Tuning an antibody interface against a YabP family protein

The target, a YabP family protein from Alicyclobacillus, presents a mixed chemical problem. Its site is built largely from strands in which greasy side chains lie among acids and bases, so a binder must cover nonpolar surface without stranding the neighboring charges. The binder here is an antibody Fv, with residues numbered sequentially along each chain. All structures and effects described below are predictions from a model, and none has been checked by experiment.

Target: MDPAEGHDVHIFGRREIEVTGVERLERFDAEAFVIATRAGELSVQGKSLAIKAFDRQTGIIRIEGEIGALLYGDHRRAPRWGRLRP

Starting design: VH: EVQLVESGGGLVKPGGSLKLSCAASGFTFRLYLMSWVRQTPEKRLEWVAMIFPSGDITYYPDSVKGRFTISRDNAKNTLYLQMSSLRSEDTAMYYCARNFNIYSFDYWGQGTLVTVSS VL: DIQMTQSPASQSASLGESVTITCLASQTISKDLAWYQQKPGKSPQLLIYAASKLLDGVPSRFSGSGSGTKFSFKISSLQAEDFVSYYCQQTYDTPLTFGGGTKLEIK

Predicted complex (target, then binder):
Amino acid sequence: MDPAEGHDVHIFGRREIEVTGVERLERFDAEAFVIATRAGELSVQGKSLAIKAFDRQTGIIRIEGEIGALLYGDHRRAPRWGRLRP
Amino acid sequence: EVQLVESGGGLVKPGGSLKLSCAASGFTFRLYLMSWVRQTPEKRLEWVAMIFPSGDITYYPDSVKGRFTISRDNAKNTLYLQMSSLRSEDTAMYYCARNFNIYSFDYWGQGTLVTVSS
Amino acid sequence: DIQMTQSPASQSASLGESVTITCLASQTISKDLAWYQQKPGKSPQLLIYAASKLLDGVPSRFSGSGSGTKFSFKISSLQAEDFVSYYCQQTYDTPLTFGGGTKLEIK
């Protein structure tokens, strides 16, 4: 199976995003979700982000909030994420 | 700064009911999955309920399914666990926990003790 | 349901030694494993997630490794405050399950 097949991203009005081909959620907060996918690491950035649904068996995650940017790992920027911990 | 404070524990007879509350502060509560995790007298940790941010999606292990109900009030920053048909094996310290990386727990409250005994 | 078998149940060690704690999963859980520390009378504290990633503020003497079904947690150069209890937890799928715990005692 081609690793990129079965990974899609659907954005609904910049207020909801559905990501398929999800292998693991690496970390998240209200400004960013870092998702391991079949097609590489995806950073979903925005405001007031929250998980709407997650299904381990299908590999689908739905996130709601104000969607601002999507970045795959080969376009990584310097981290601004040092506050993702307790 | 993140604080989770449980309340509502106590002594209950088998078959009884009890409602636990958890007051959350120091973070944007409505954006997080939340869980209840209990620790038995034998020190075993058992996850007992999880709720998604909107409150629409909940999960339970078979041991409590149909007897326990997790709910949340995002306007009051409060998590709840309604327990019914309580059994002696439900005796435990009940912790309110904030989910991290979906299924792990990065902040825990101090716990509230539930004792189910005749 | 995914069963987690944690060993040993208790371990004695001296200050400055290293110890390793093992968790076995009944099926593959990829790298979806967390490690917790629990001091007497306190709630658990998350130390490691995704098998090997330390939370900010966790001392570097703590480490985790593994994938699939076998996972290890190591404390190098034991400090007095490390002689407490440790738990693993699979974070792969519901029902979420924990290992039975390891109590670390000073010799």

At the outset, the heavy chain covers the target's Leu25 and the stretch from Ala50 to Phe54, while the light chain meets target Arg24, Glu26 and Arg56. Each design is made from the incumbent, the best so far, and compared with it.

1. Tryptophan in place of light Tyr92, in CDR-L3, leaves predicted binding essentially unchanged. Both residues pack against target Arg56 and hydrogen-bond to it through their backbone. That bond does not depend on the side chain, and either ring can lie against an arginine, so the larger one seems to add nothing. The starting design remains the incumbent.

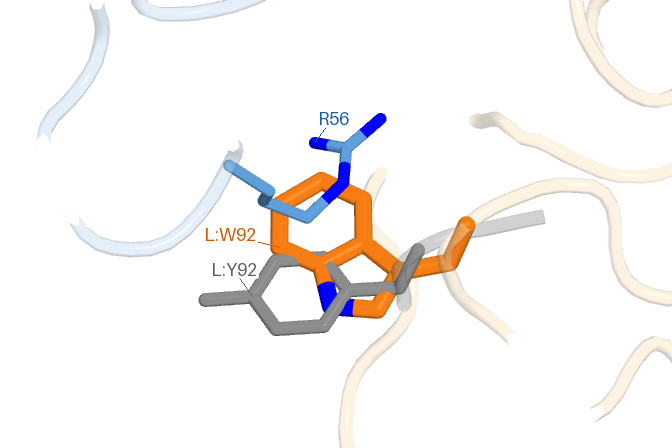
Light Tyr92 to tryptophan beside target Arg56, with the old side chain gray, the new one orange and target residues blue. These views use one predicted model apiece and draw its polar contacts as dashes; only those that persist from model to model count as bonds in the text.

2. Lysine in place of heavy Arg30, in CDR-H1, performs about the same in silico. The arginine only grazes target Ser48, and the lysine makes no lasting contact. This peripheral position appears indifferent to which base it carries, and arginine stays.

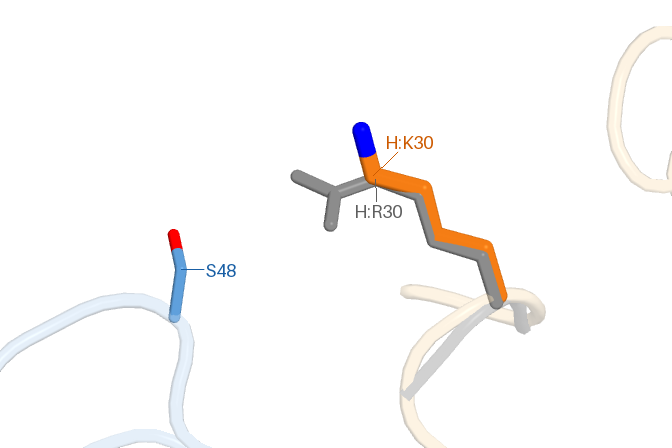
Heavy Arg30 to lysine, with target Ser48.

3. Methionines in place of both heavy Pro53 (CDR-H2) and heavy Ile102 (CDR-H3) are predicted to impair binding severely. In the incumbent, the proline rests on target Ala50 and Ile51, and the isoleucine on Leu25, Ile51 and Phe54. The variant cannot be placed reliably on the target. Methionine is still nonpolar, but its long, flexible chain may fit poorly where compact residues sat. The loss cannot be assigned to either mutation, and both are dropped.

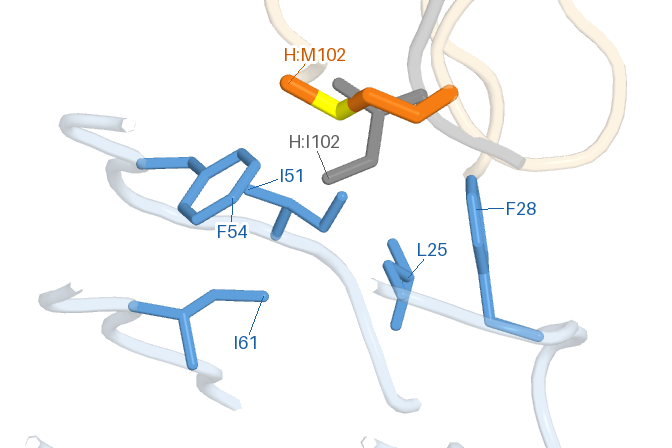
Heavy Ile102 to methionine, with target Leu25, Phe28, Ile51, Phe54 and Ile61.

4. Lysine in place of heavy Pro53 is strongly disfavored by the calculation. The proline's fit against target Ala50 and Ile51 gives way to an uncertain binding mode. Lysine brings charge to a nonpolar spot and, like methionine, replaces a small ring that restrains the loop with a long chain. Proline is kept, probably suiting this spot through its compactness and rigidity.

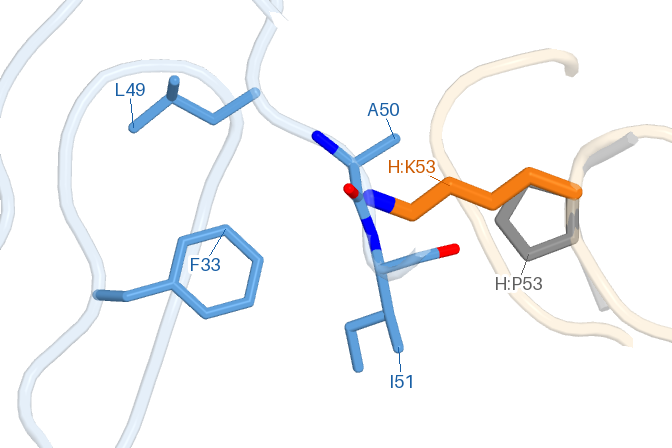
Heavy Pro53 to lysine, laid onto the earlier design's pose, with target Phe33, Leu49, Ala50 and Ile51.

5. With glycine in place of heavy Leu33 (CDR-H1) and aspartate in place of light Thr91 (CDR-L3), the design underperforms in silico. The leucine packs against target Ile51, while the threonine just brushes Arg56. No dependable pose emerges for the variant. Glycine removes a hydrophobic side chain, and aspartate adds an acid close to light Asp32 and Asp93. Either could be costly, and neither is retained.

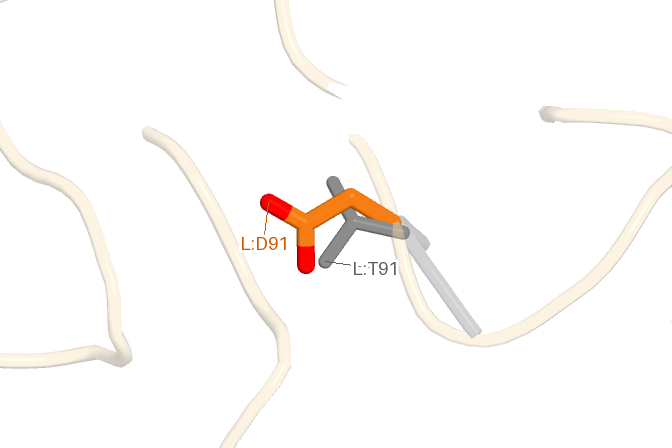
Light Thr91 to aspartate, with no target residue near enough to be drawn.

6. Tyrosine in place of heavy Ile57, in CDR-H2, is predicted to weaken binding. Isoleucine sits against the small target Ala53, whereas the tyrosine variant has no well-defined placement. A broad ring with a hydroxyl may match this modest nonpolar contact less well. The incumbent stands.

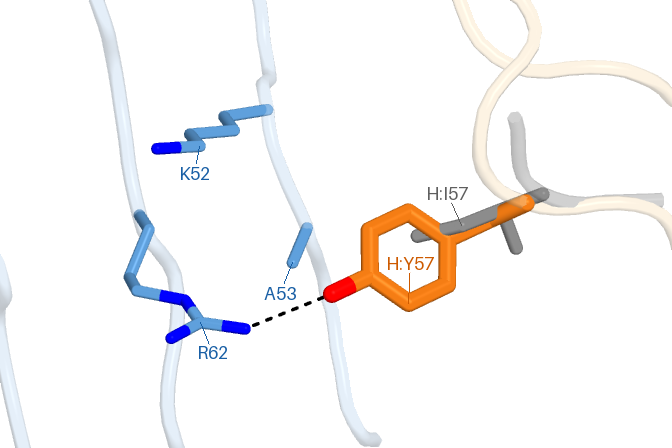
Heavy Ile57 to tyrosine, with target Lys52, Ala53 and Arg62.

7. Lysine in place of heavy Ser54, in CDR-H2, is predicted to improve binding. Serine has no persistent partner on the target, but lysine forms a salt bridge with Glu64. Its length and positive charge apparently let it reach an acid beside the hydrophobic patch. Compare the adjacent position 53, where the same residue faces nonpolar surface. This design becomes the incumbent.

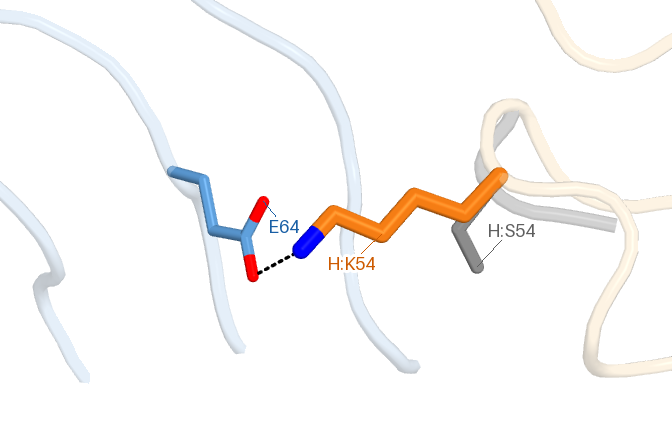
Heavy Ser54 to lysine, with target Glu64.

8. Asparagine in place of heavy Leu31, in CDR-H1, underperforms by a wide margin in silico. In the incumbent, leucine nestles against target Ala30, Ser48 and Ala50, and with asparagine the model finds no convincing complex. The two are similar in shape, which suggests that the trouble is polarity: an amide gives up bound water and gains little from alanine methyl groups. Leucine stays.

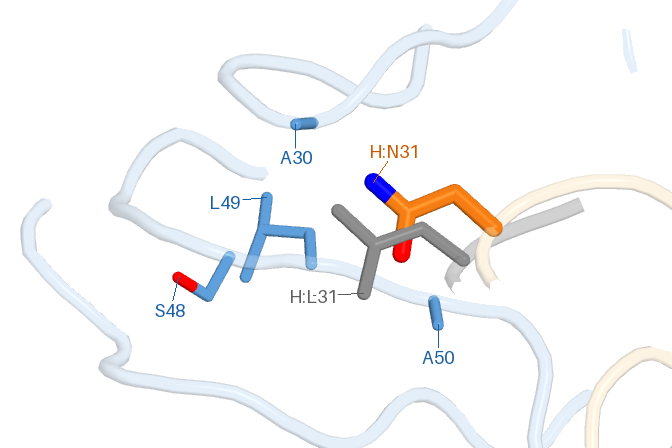
Heavy Leu31 to asparagine, with target Ala30, Ser48, Leu49 and Ala50.

9. Alanine in place of heavy Ile57, together with asparagine in place of light framework Tyr49, is disfavored by the calculation. Alanine loses the contact with target Ala53, while light position 49 skims Glu26 both before and after. Elsewhere, heavy Asn101 gains packing against target Arg27 and a hydrogen bond to the backbone of Phe28, and light Asp32 stops packing against Arg24. Taken with the tyrosine result, this fits a preference for a medium aliphatic residue at heavy 57, though the light mutation may share the blame. Both are discarded.

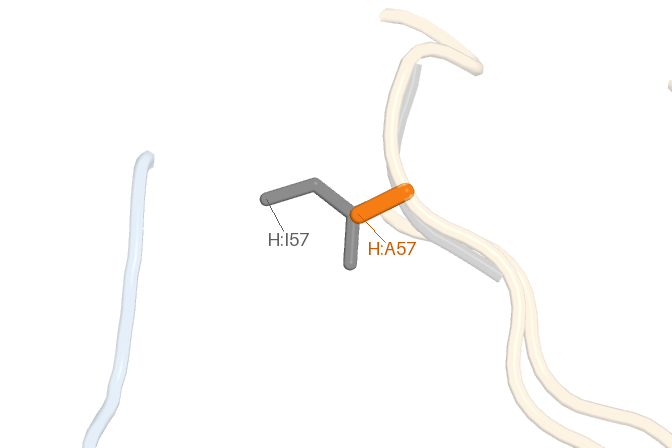
Heavy Ile57 to alanine, with the old binder laid onto the new pose and no target residue near enough to be drawn.

10. Phenylalanine in place of heavy Leu33 is predicted to weaken binding greatly. Leucine's contact with target Ile51 is replaced by a pose too uncertain to interpret. Both residues are hydrophobic, so the likely problem is a rigid ring too bulky for the space. The incumbent keeps its leucine.

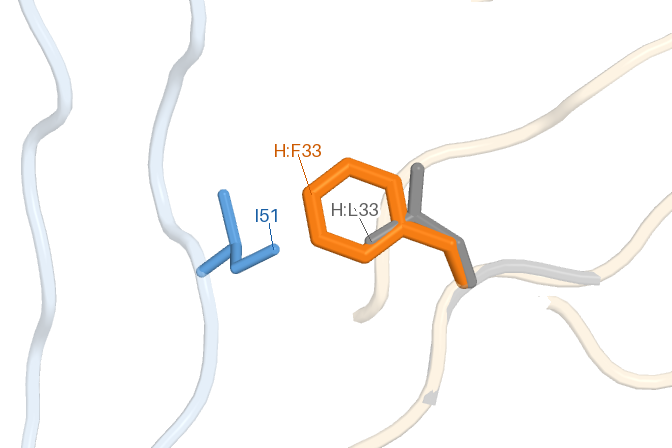
Heavy Leu33 to phenylalanine, laid onto the earlier design's pose, with target Ile51.

11. Glutamine in place of heavy Leu31 is heavily disfavored by the calculation. As with asparagine, no trustworthy pose replaces the packing against target Ala30, Ser48 and Ala50. Amides of two lengths fare alike, reinforcing the inference that this spot needs a nonpolar side chain. The mutation is set aside.

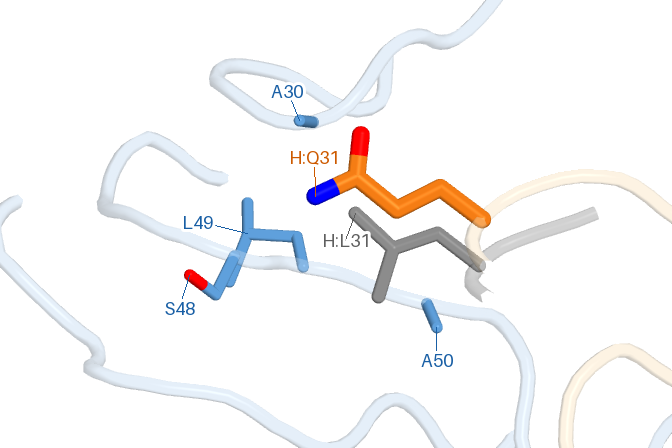
Heavy Leu31 to glutamine, with target Ala30, Ser48, Leu49 and Ala50.

12. Glycine in place of heavy Lys54 is predicted to impair binding. The salt bridge with target Glu64 disappears, and nothing takes its place. Serine and glycine both lack the reach and charge, and both trail lysine, so the ion pair is the probable source of its advantage. Lysine is retained.

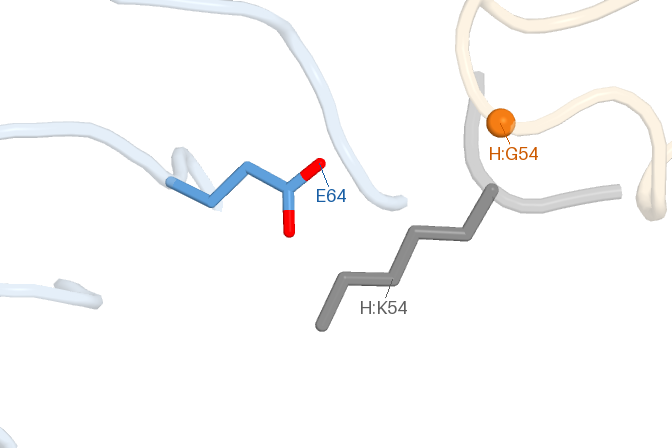
Heavy Lys54 to glycine, with target Glu64.

13. With tyrosine in place of heavy Phe105 (CDR-H3) and asparagine in place of light Ser52 (CDR-L2), the design outperforms the incumbent in silico. Neither position holds a stable contact with the target before or after. Elsewhere, heavy Phe100 now packs against target Arg27 and light Asp32 gains a salt bridge with Arg24, while heavy Phe52 loses touch with target Phe54. The loops may settle differently, but the contacts do not reveal how, or which mutation matters. Both pass into the new incumbent.

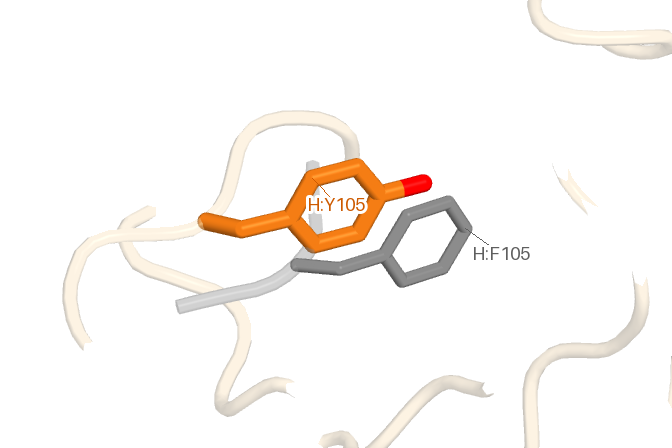
Heavy Phe105 to tyrosine, with no target residue near enough to be drawn.

14. Isoleucine in place of heavy Leu33 is predicted to strengthen binding. Both isomers pack against target Ile51, and the only added contact is a distant salt bridge between light Lys53 and target Glu41. Branching closer to the backbone may seat the antibody a little differently, although the contacts leave this open. Together with the glycine and phenylalanine designs, the result suggests a space suited to a medium aliphatic group. This design takes over as the incumbent.

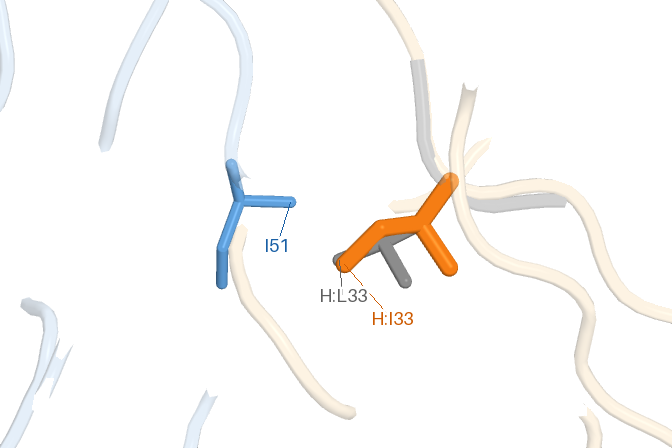
Heavy Leu33 to isoleucine, with target Ile51.

15. Tryptophan in place of light Asp32, in CDR-L1, is predicted to impair binding sharply. Aspartate forms salt bridges with target Arg24 and Arg56, whereas tryptophan only packs against Arg24 and Glu26. Heavy Ile33 gains contact with target Phe28, heavy Asn101 shifts its packing from Leu25 to Glu26, and the backbone of light Thr91 hydrogen-bonds to Arg24. Heavy Tyr103 loses target Phe54. The added contacts apparently cannot make up for removing an acid that pairs with two arginines, and aspartate stays.

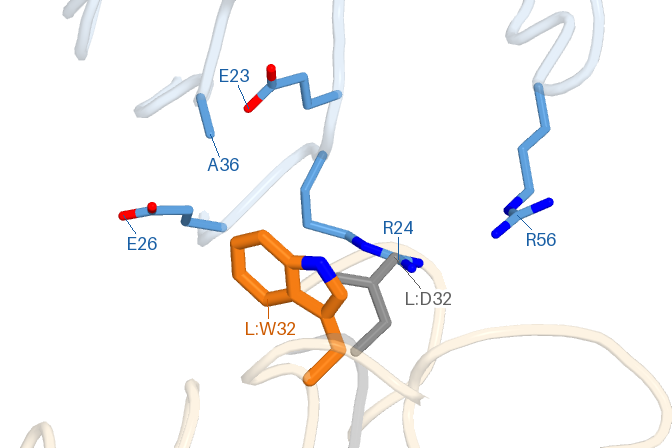
Light Asp32 to tryptophan, with target Glu23, Arg24, Glu26, Ala36 and Arg56.

The best overall is design 14, which carries heavy Ile33, Lys54 and Tyr105 and light Asn52. It far outperforms the starting design in silico, and its interface is modelled with confidence.

Final design: VH: EVQLVESGGGLVKPGGSLKLSCAASGFTFRLYIMSWVRQTPEKRLEWVAMIFPKGDITYYPDSVKGRFTISRDNAKNTLYLQMSSLRSEDTAMYYCARNFNIYSYDYWGQGTLVTVSS VL: DIQMTQSPASQSASLGESVTITCLASQTISKDLAWYQQKPGKSPQLLIYAANKLLDGVPSRFSGSGSGTKFSFKISSLQAEDFVSYYCQQTYDTPLTFGGGTKLEIK

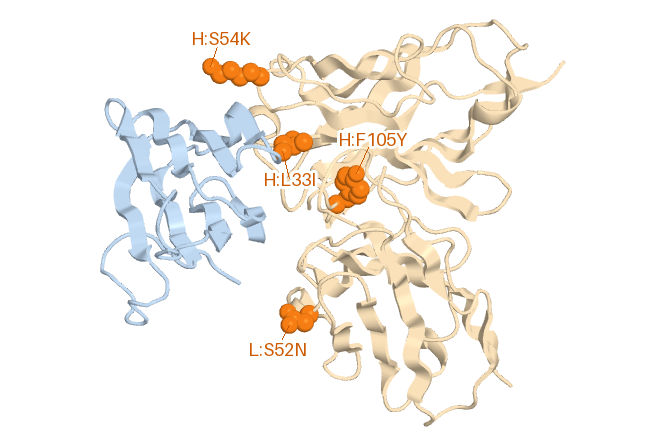
The final complex, with the target pale blue, the binder pale orange and side chains that differ from the start as orange spheres.

For this target, the predictions favor a closely fitted nonpolar center. Heavy Leu31 covers target Ala30, Ser48 and Ala50, heavy Ile33 and Pro53 meet Ile51, and heavy Ile57 rests on Ala53. Heavy Ile102 spans target Leu25, Ile51 and Phe54, with heavy Phe52 and Tyr103 alongside, though those three were never varied alone.

Around that center, the predictions favor complementary charges: heavy Lys54 for target Glu64, and light Asp32 for Arg24 and Arg56. Light Lys53 also pairs with target Glu26 and Glu41 in the model. Heavy 30 accepts either arginine or lysine, and light 92 either tyrosine or tryptophan. The calculations argue against amides at heavy 31, long flexible chains at heavy 53, aromatic rings at heavy 33 or 57, and giving up the salt bridges at heavy 54 or light 32.